Mutating a minibinder against the methyltransferase RsmD

The target is the 16S rRNA (guanine(966)-N(2))-methyltransferase RsmD from Actinomycetota.

Target sequence: MRVVAGRAGGRRLAGPPGTSTRPTSDRVREATFNALASLGAIEGAVVLDLFAGSGALGIEALSRGASRATFVDHDPRALAVVRANLATTGLAEAATVVRSDALRFVTAAPAASFDLALLDPPYRFDDPSWSELLARVGAPLAVVESDRSVDPGPGWRTLRTRRYGSTVVLLAQRDDPGRQQA

Starting binder sequence: MEYTEDEKEIKEGLKIFFKALLENNFSEKEAKELRKAARKEVNKFLEEFGLEPLTDEEFEKLYEEVKKELQ

Backbone model:
């Protein structure tokens, strides 16, 4: 796998623990980040990569001009890979690496801590878990990656849904609570 | 010892990184520079866990172990 674009574009990354191949992952990441760039959502953003794995999502954001990224994973193997990839891409100074459970992290984080949340949990992550996570994450914009269409729940508006083989990517934005009903 | 389980898992992640370096056709010079950069960041991680940082010798020994496993 590799960084697709930005100041670390073309740099190769070590993959997450237990993954054999992810060629569609580079293509999905490219499409997702091109869409985010069209929204102006990357440059200067404070980013959360909540199920970091190898850190590929958060590293792509940093490479494309995000100001900071927090990488969260419960697995020390994954976090060692994240730190090594941050070193080899030259992006470690803009990164915070945290060992935590994802729901515990978002519950403890102050509101409005992030501009963009990148959410790529293991595919067994069920609908109640998605609902709880999306209710709590402190970001107005989220990328949701799953093996299926996820309903983002109350307070979220779907901006875009795309299927890439077995992967479905949702871009969701928090609703404006002051908006008059049409 | 129970607190060494994190050390083992961090070293396992480092082996995954070394395997990627060996499989991605980096030159010897490039691979050495990438290992040096990774050592600095992984040692920060070990220190956050209250663990001893890896020396150059220990880090390179681990890399050579992975290299032998792939041959």
């Amino acid at each position: 796998m590799r960084v697709v674009a930005g100041r670390a574009g073309g740099r190769r990354l070590a993959g997450p623990p237990g993954t054999s191949t992810r060629p569609t992952s580079d293509r999905v990441r490219e499409a997702t980040f091109n869409a985010l760039a069209s929204l102006g959502a990357i440059e200067g953003a404070v980013v959360l990569d909540l199920f970091a794995g190898s850190g590929a999502l958060g590293i792509e954001a940093l490479s494309r001009g995000a100001s900071r990224a927090t990488f969260v994973d419960h697995d020390p193997r994954a976090l060692a890979v994240v730190r090594a990839n941050l070193a080899t891409t030259g992006l470690a100074e803009a990164a915070t690496v945290v060992r935590s459970d994802a729901l515990r992290f978002v519950t403890a984080a102050p509101a409005a801590s992030f501009d963009l949340a990148l959410l790529d949990p293991p595919y067994r992550f069920d609908d109640p878990s998605w609902s709880e996570l999306l209710a709590r994450v402190g970001a107005p914009l989220a990328v949701v990656e799953s093996d299926r269409s996820v309903d983002p729940g109350p307070g979220w508006r779907t901006l875009r849904t795309r299927r890439y083989g077995s992967t479905v990517v949702l871009l969701a934005q928090r609703d404006d609570p002051g908006r008059q009903q049409a | 010892m129970e607190y060494t389980e994190d050390e083992k898992e961090i070293k396992e992640g480092l082996k995954i990184f070394f395997k990627a370096l060996l499989e991605n056709n980096f030159s010897e010079k490039e691979a050495k520079e990438l290992r040096k950069a990774a050592r600095k960041e992984v040692n920060k991680f070990l220190e956050e866990f209250g663990l001893e940082p890896l020396t150059d010798e220990e880090f390179e020994k681990l890399y050579e172990e992975v290299k032998k496993e792939l041959q």

All structures and effects on binding described here are computed predictions, not measurements.

The first mutant carries p.Glu41Arg, in the binder's second helix. The original glutamate forms a salt bridge with target Arg83 and rests against that residue, Ala87 and Ala92. For this binder, the mutation is predicted to hinder binding severely. No reliable binding pose emerges, so the new contacts are unknown. Arginine reverses the charge, and probably turns an attraction to Arg83 into a repulsion. The starting sequence remains the working design.

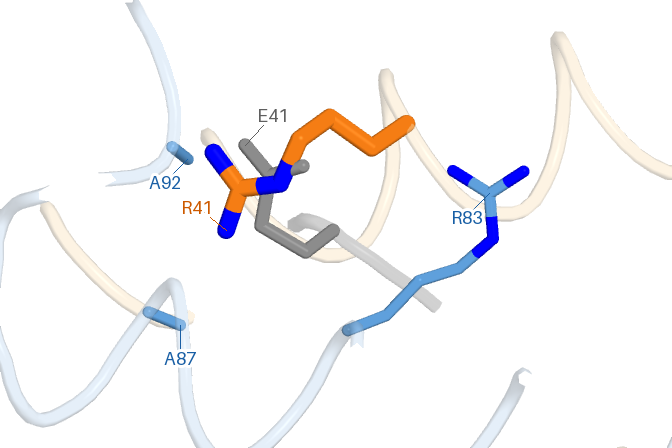
The p.Glu41Arg site with target Arg83, Ala87 and Ala92; in the close-ups the old side chain is gray, the new one orange and the target's residues blue. Each close-up shows one of several predicted models, with close polar atoms joined by dashes; the discussion ignores those that don't recur across predictions.

The second mutant combines p.Glu12Lys, in the first helix, with p.Leu34Ile, in the second. Binder Glu12 lies against target Arg77 and forms a salt bridge with it, while binder Leu34 touches target Thr88. Once both mutations are in the sequence, affinity is expected to be far lower. The binder again has no dependable placement. Lysine could be repelled by Arg77, and isoleucine, which branches close to the backbone, could fit less well in the helix. The blame cannot be divided between them, and neither is kept.

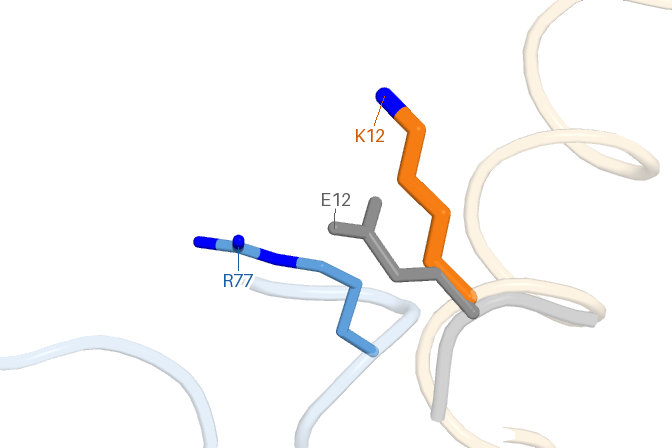
The p.Glu12Lys site with target Arg77.

Next comes p.Ile16Met, in the first helix, where the binder's isoleucine nestles against target Pro17 and Val81. The predicted consequence for complex formation is a large loss. The mutant yields no trustworthy pose. Both side chains are hydrophobic, so the explanation may lie in shape: compact, branched isoleucine may fill this spot in a way that long, flexible methionine cannot. Ile16 stays.

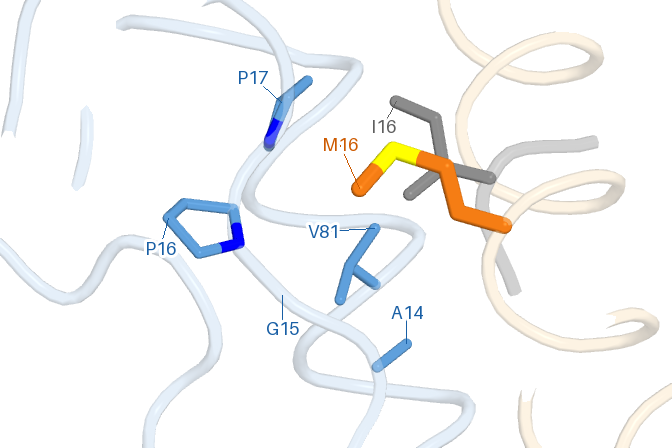
The p.Ile16Met site with target Ala14, Gly15, Pro16, Pro17 and Val81.

The mutation p.Glu12Pro returns to the glutamate that pairs with target Arg77, this time changing it alone. With proline in place, modelled binding is much weaker than for the working design. No convincing complex is found. Proline cannot form the salt bridge, and it lacks the backbone NH that helical hydrogen bonding requires, so it may also distort the first helix. Both mutants at this position remove the negative charge, but neither shows that charge alone is responsible. Glu12 is retained.

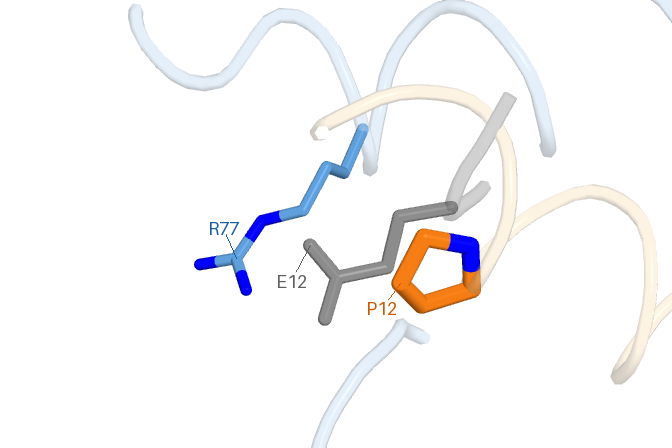
The p.Glu12Pro site with target Arg77.

The fifth mutant pairs p.Glu9Asp with p.Phe49Tyr. In the first helix, binder Glu9 touches target Pro76 and Arg77 and sits near the like charge of target Asp75. In the second helix, binder Phe49 lies against target Arg99. Together, the mutations are predicted to help binding. Asp9 and Tyr49 keep the same partners, and Asp9 is still near Asp75, so the contacts do not explain the gain. A shorter acid may fit better, or a hydroxyl-bearing ring may suit the arginine, but neither mutation can be credited separately. Both enter the working design.

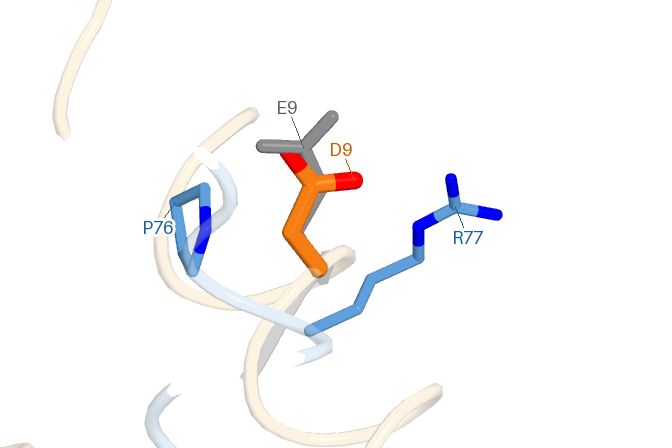
The p.Glu9Asp site with target Pro76 and Arg77.

On this background, p.Glu41Asp is combined with p.Tyr49Phe. Binder Glu41 bridges to target Arg83 and touches Ala87 and Ala92, while binder Tyr49 rests on target Arg99. Once these mutations are present, computed affinity is far lower. No credible pose remains. Since the starting design docks with Phe49, suspicion falls mainly on Asp41, although this mutant does not isolate it. Aspartate keeps the charge but is one methylene shorter, which suggests that position 41 needs reach as well as acidity. The working design is unchanged.

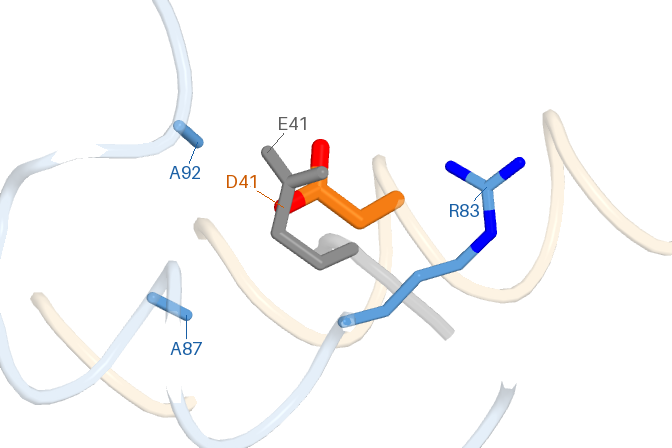
The p.Glu41Asp site with target Arg83, Ala87 and Ala92.

The following mutant carries only p.Leu34Met, at the second-helix leucine that touches target Thr88. The predicted effect on complex formation is a gain. Methionine still touches Thr88, but the binder shifts on the target. Binder Ile16 trades target Val81 for Arg77, binder Phe17 leaves target Ala14 and Thr88 for Arg83, and binder Leu21 comes to rest on target Ala84. An unbranched, flexible side chain may let the helices settle more favorably, so the benefit could be spread across the interface. Met34 is carried forward.

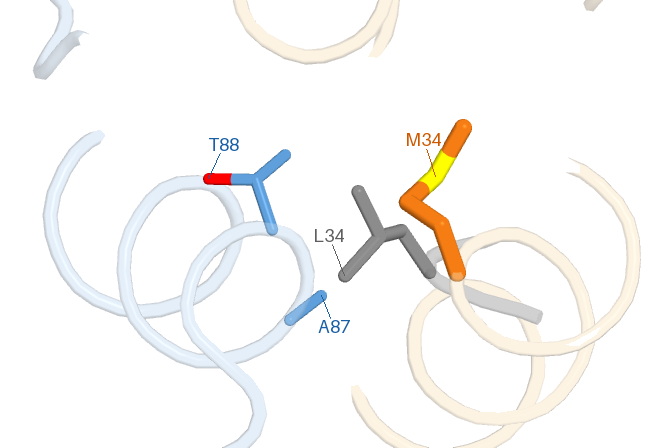
The p.Leu34Met site with target Ala87 and Thr88, the old binder laid onto the new pose.

In the loop after the first helix, p.Asn24Asp replaces a binder asparagine that touches target Arg12 and makes a hydrogen bond to its backbone. With aspartate in place, predicted binding is weaker than for the working design. Asp24 still touches Arg12, but the hydrogen bond is gone. The pose also moves, undoing the changes in contact that Ile16, Phe17 and Leu21 made on the arrival of Met34. An acid beside an arginine might look attractive, yet the bond here is to the main chain. Asparagine's amide can donate a hydrogen to a backbone carbonyl, whereas a carboxylate cannot, which may account for the loss. Asn24 stays.

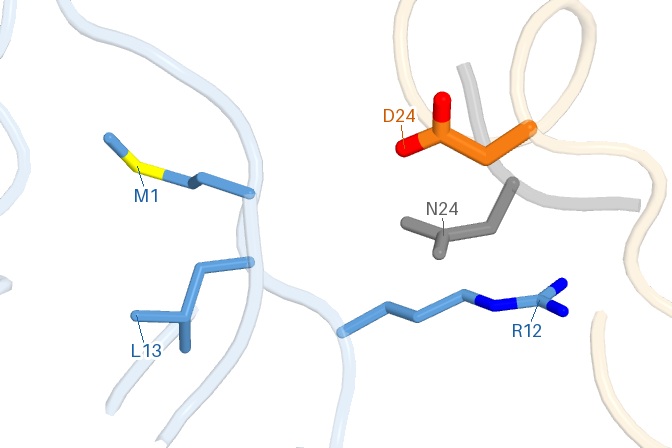
The p.Asn24Asp site with target Met1, Arg12 and Leu13, the old binder laid onto the new pose.

The mutation p.Ala20Phe enlarges a residue of the binder's first helix that only grazes target Ala14 and Ala84. For this binder, it is predicted to help binding. The new ring lies against target Arg12, Leu13 and Ala14, where a strand runs into a loop, and the pose adjusts again. Binder Ile16 returns from target Arg77 to Val81, binder Phe17 returns from target Arg83 to Thr88, and binder Phe26 regains contact with target Arg12. Binder Asp9 is also no longer close to target Asp75. The ring probably covers surface that alanine is too small to reach, and relief of the nearby like charges may contribute. Phe20 joins the working design.

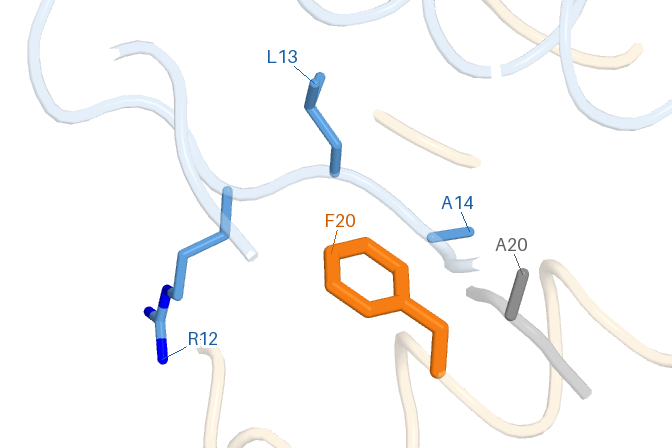
The p.Ala20Phe site with target Arg12, Leu13 and Ala14, the old binder laid onto the new pose.

The next mutant, p.Ser27Thr, alters a binder loop residue with no persistent target contact. Once threonine is in the sequence, affinity is expected to be essentially unchanged. Thr27 makes no lasting contact either, so its extra methyl group presumably has nothing on the target to press against. The working design keeps serine.

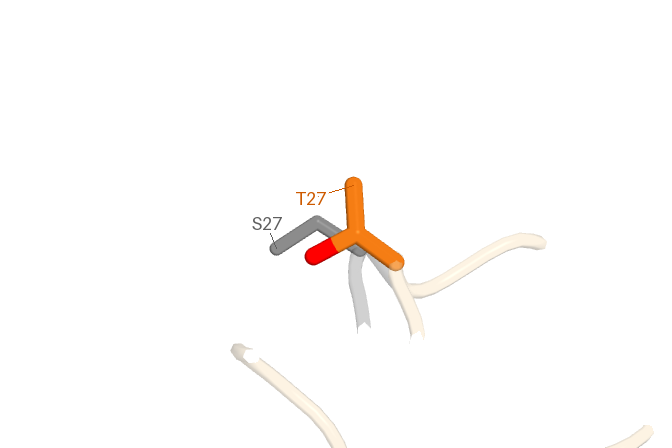
The p.Ser27Thr site, with no target residue close enough to be drawn.

Another mutant joins p.Leu14Val, in the first helix, to p.Lys44Ile, in the second. Binder Leu14 only brushes target Ala80, and binder Lys44 only brushes target Arg83. The pair makes no appreciable difference to predicted complex formation. Val14 and Ile44 have the same marginal contacts as their predecessors. Removing a positive charge near Arg83 might seem useful, but both positions are probably too peripheral to matter much, unless their effects cancel. Neither mutation is adopted.

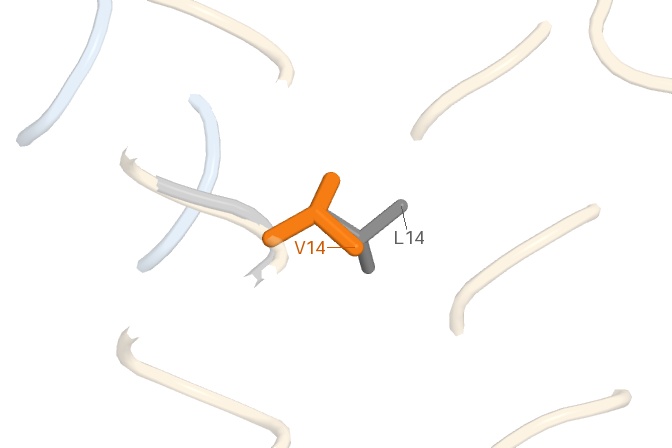
The p.Leu14Val site, with no target residue close enough to be drawn.

The mutation p.Phe26Tyr adds a hydroxyl to the binder loop ring that lies against target Arg12. With tyrosine in place, modelled binding is about the same as for the working design. Tyr26 keeps that contact and gains no new partner. The aromatic ring, common to both residues, appears to be what serves here, and Phe26 is retained.

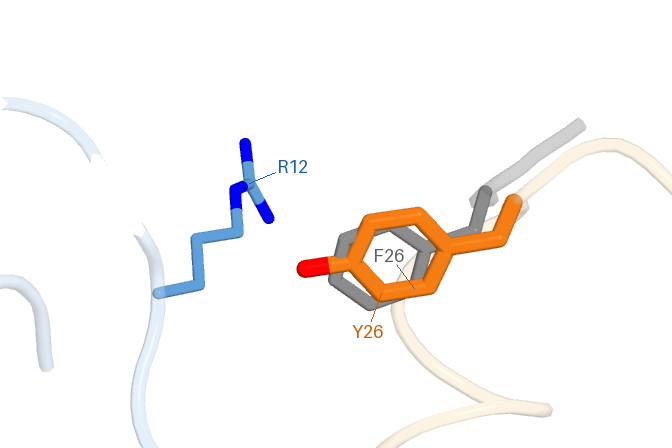
The p.Phe26Tyr site with target Arg12.

Near the binder's amino terminus, p.Glu2Ile replaces a loop glutamate that has no regular contact with the target. This mutation is predicted to be binding-neutral. Isoleucine also stays out of the interface, and a hydrophobic side chain is unlikely to help without a surface to bury itself against. Glu2 remains.

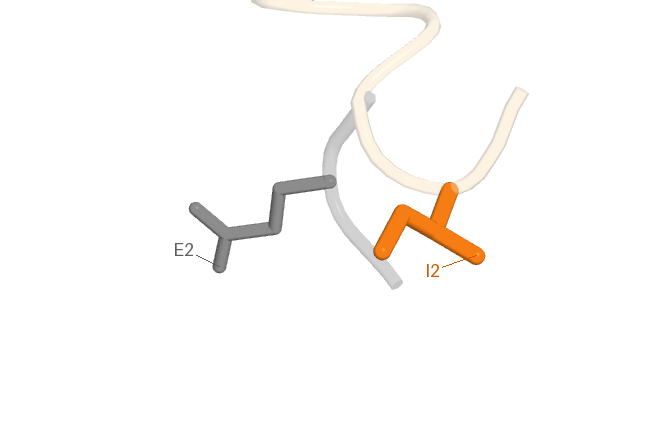
The p.Glu2Ile site, the old binder laid onto the new pose, with no target residue close enough to be drawn.

In the binder's third helix, p.Glu65Gln converts an acid to an amide at a position that does not steadily engage the target. Once glutamine is present, computed affinity is much as before. Gln65 finds no target partner, which suggests that this charge plays little part in recognition. The mutation is not carried forward.

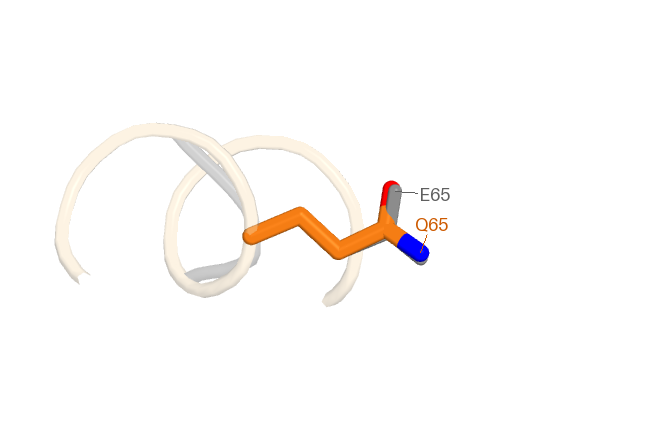
The p.Glu65Gln site, with no target residue close enough to be drawn.

The mutation p.Glu5Lys reverses a charge early in the first helix, where the binder's glutamate has no consistent target contact. The predicted consequence for complex formation is negligible. Lys5 likewise makes no stable contact. Unlike the acid at position 41, this one has no salt bridge to the target to lose, which probably explains why reversal is tolerated. Glu5 is kept.

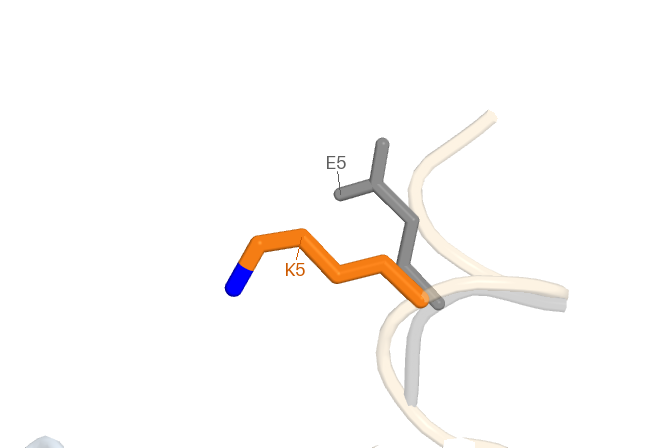
The p.Glu5Lys site, with no target residue close enough to be drawn.

The best design overall carries p.Glu9Asp, p.Ala20Phe, p.Leu34Met and p.Phe49Tyr. It is predicted to bind far better than the starting design, and its interface is modelled with confidence.

Final binder sequence: MEYTEDEKDIKEGLKIFFKFLLENNFSEKEAKEMRKAARKEVNKFLEEYGLEPLTDEEFEKLYEEVKKELQ

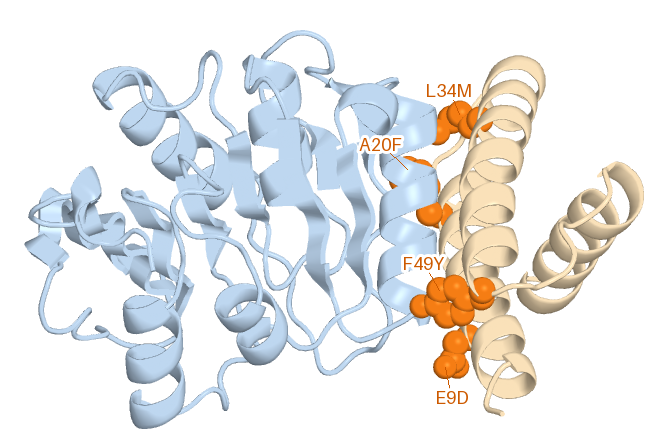
The whole final complex, with the target pale blue, the binder pale orange and the side chains that differ from the start shown as orange spheres.

Against this target, the predictions favor acidic binder residues facing the arginines, with hydrophobic packing between them. Glu41 reaches target Arg83, apparently needing both its charge and its length. Glu48 also pairs with Arg83, and Asp6 with Arg99, though neither is varied here. Glu12 is favored beside target Arg77, even though the final model shows packing there without the original salt bridge. Asp9, by target Pro76 and Arg77, and Tyr49, by Arg99, are supported only as a pair.

For packing, the models prefer branched Ile16 against target Pro17 and Val81, flexible Met34 against Thr88, and a large ring at position 20 over Arg12 to Ala14. Target Arg12 also accepts either phenylalanine or tyrosine at binder position 26, and its backbone is better served by Asn24 than by aspartate. Binder Phe17, Ala37, Ala38 and Phe45 cover the target's helical surface from Pro76 to Thr88, but their alternatives are untested.

The predictions argue against arginine at binder position 41, proline at 12, methionine at 16 and aspartate at 24. Lys12, Ile34 and Asp41 are suspect, although each appears only in a double mutant. The mutations tried at the fringe of the interface or beyond it bring no predicted benefit.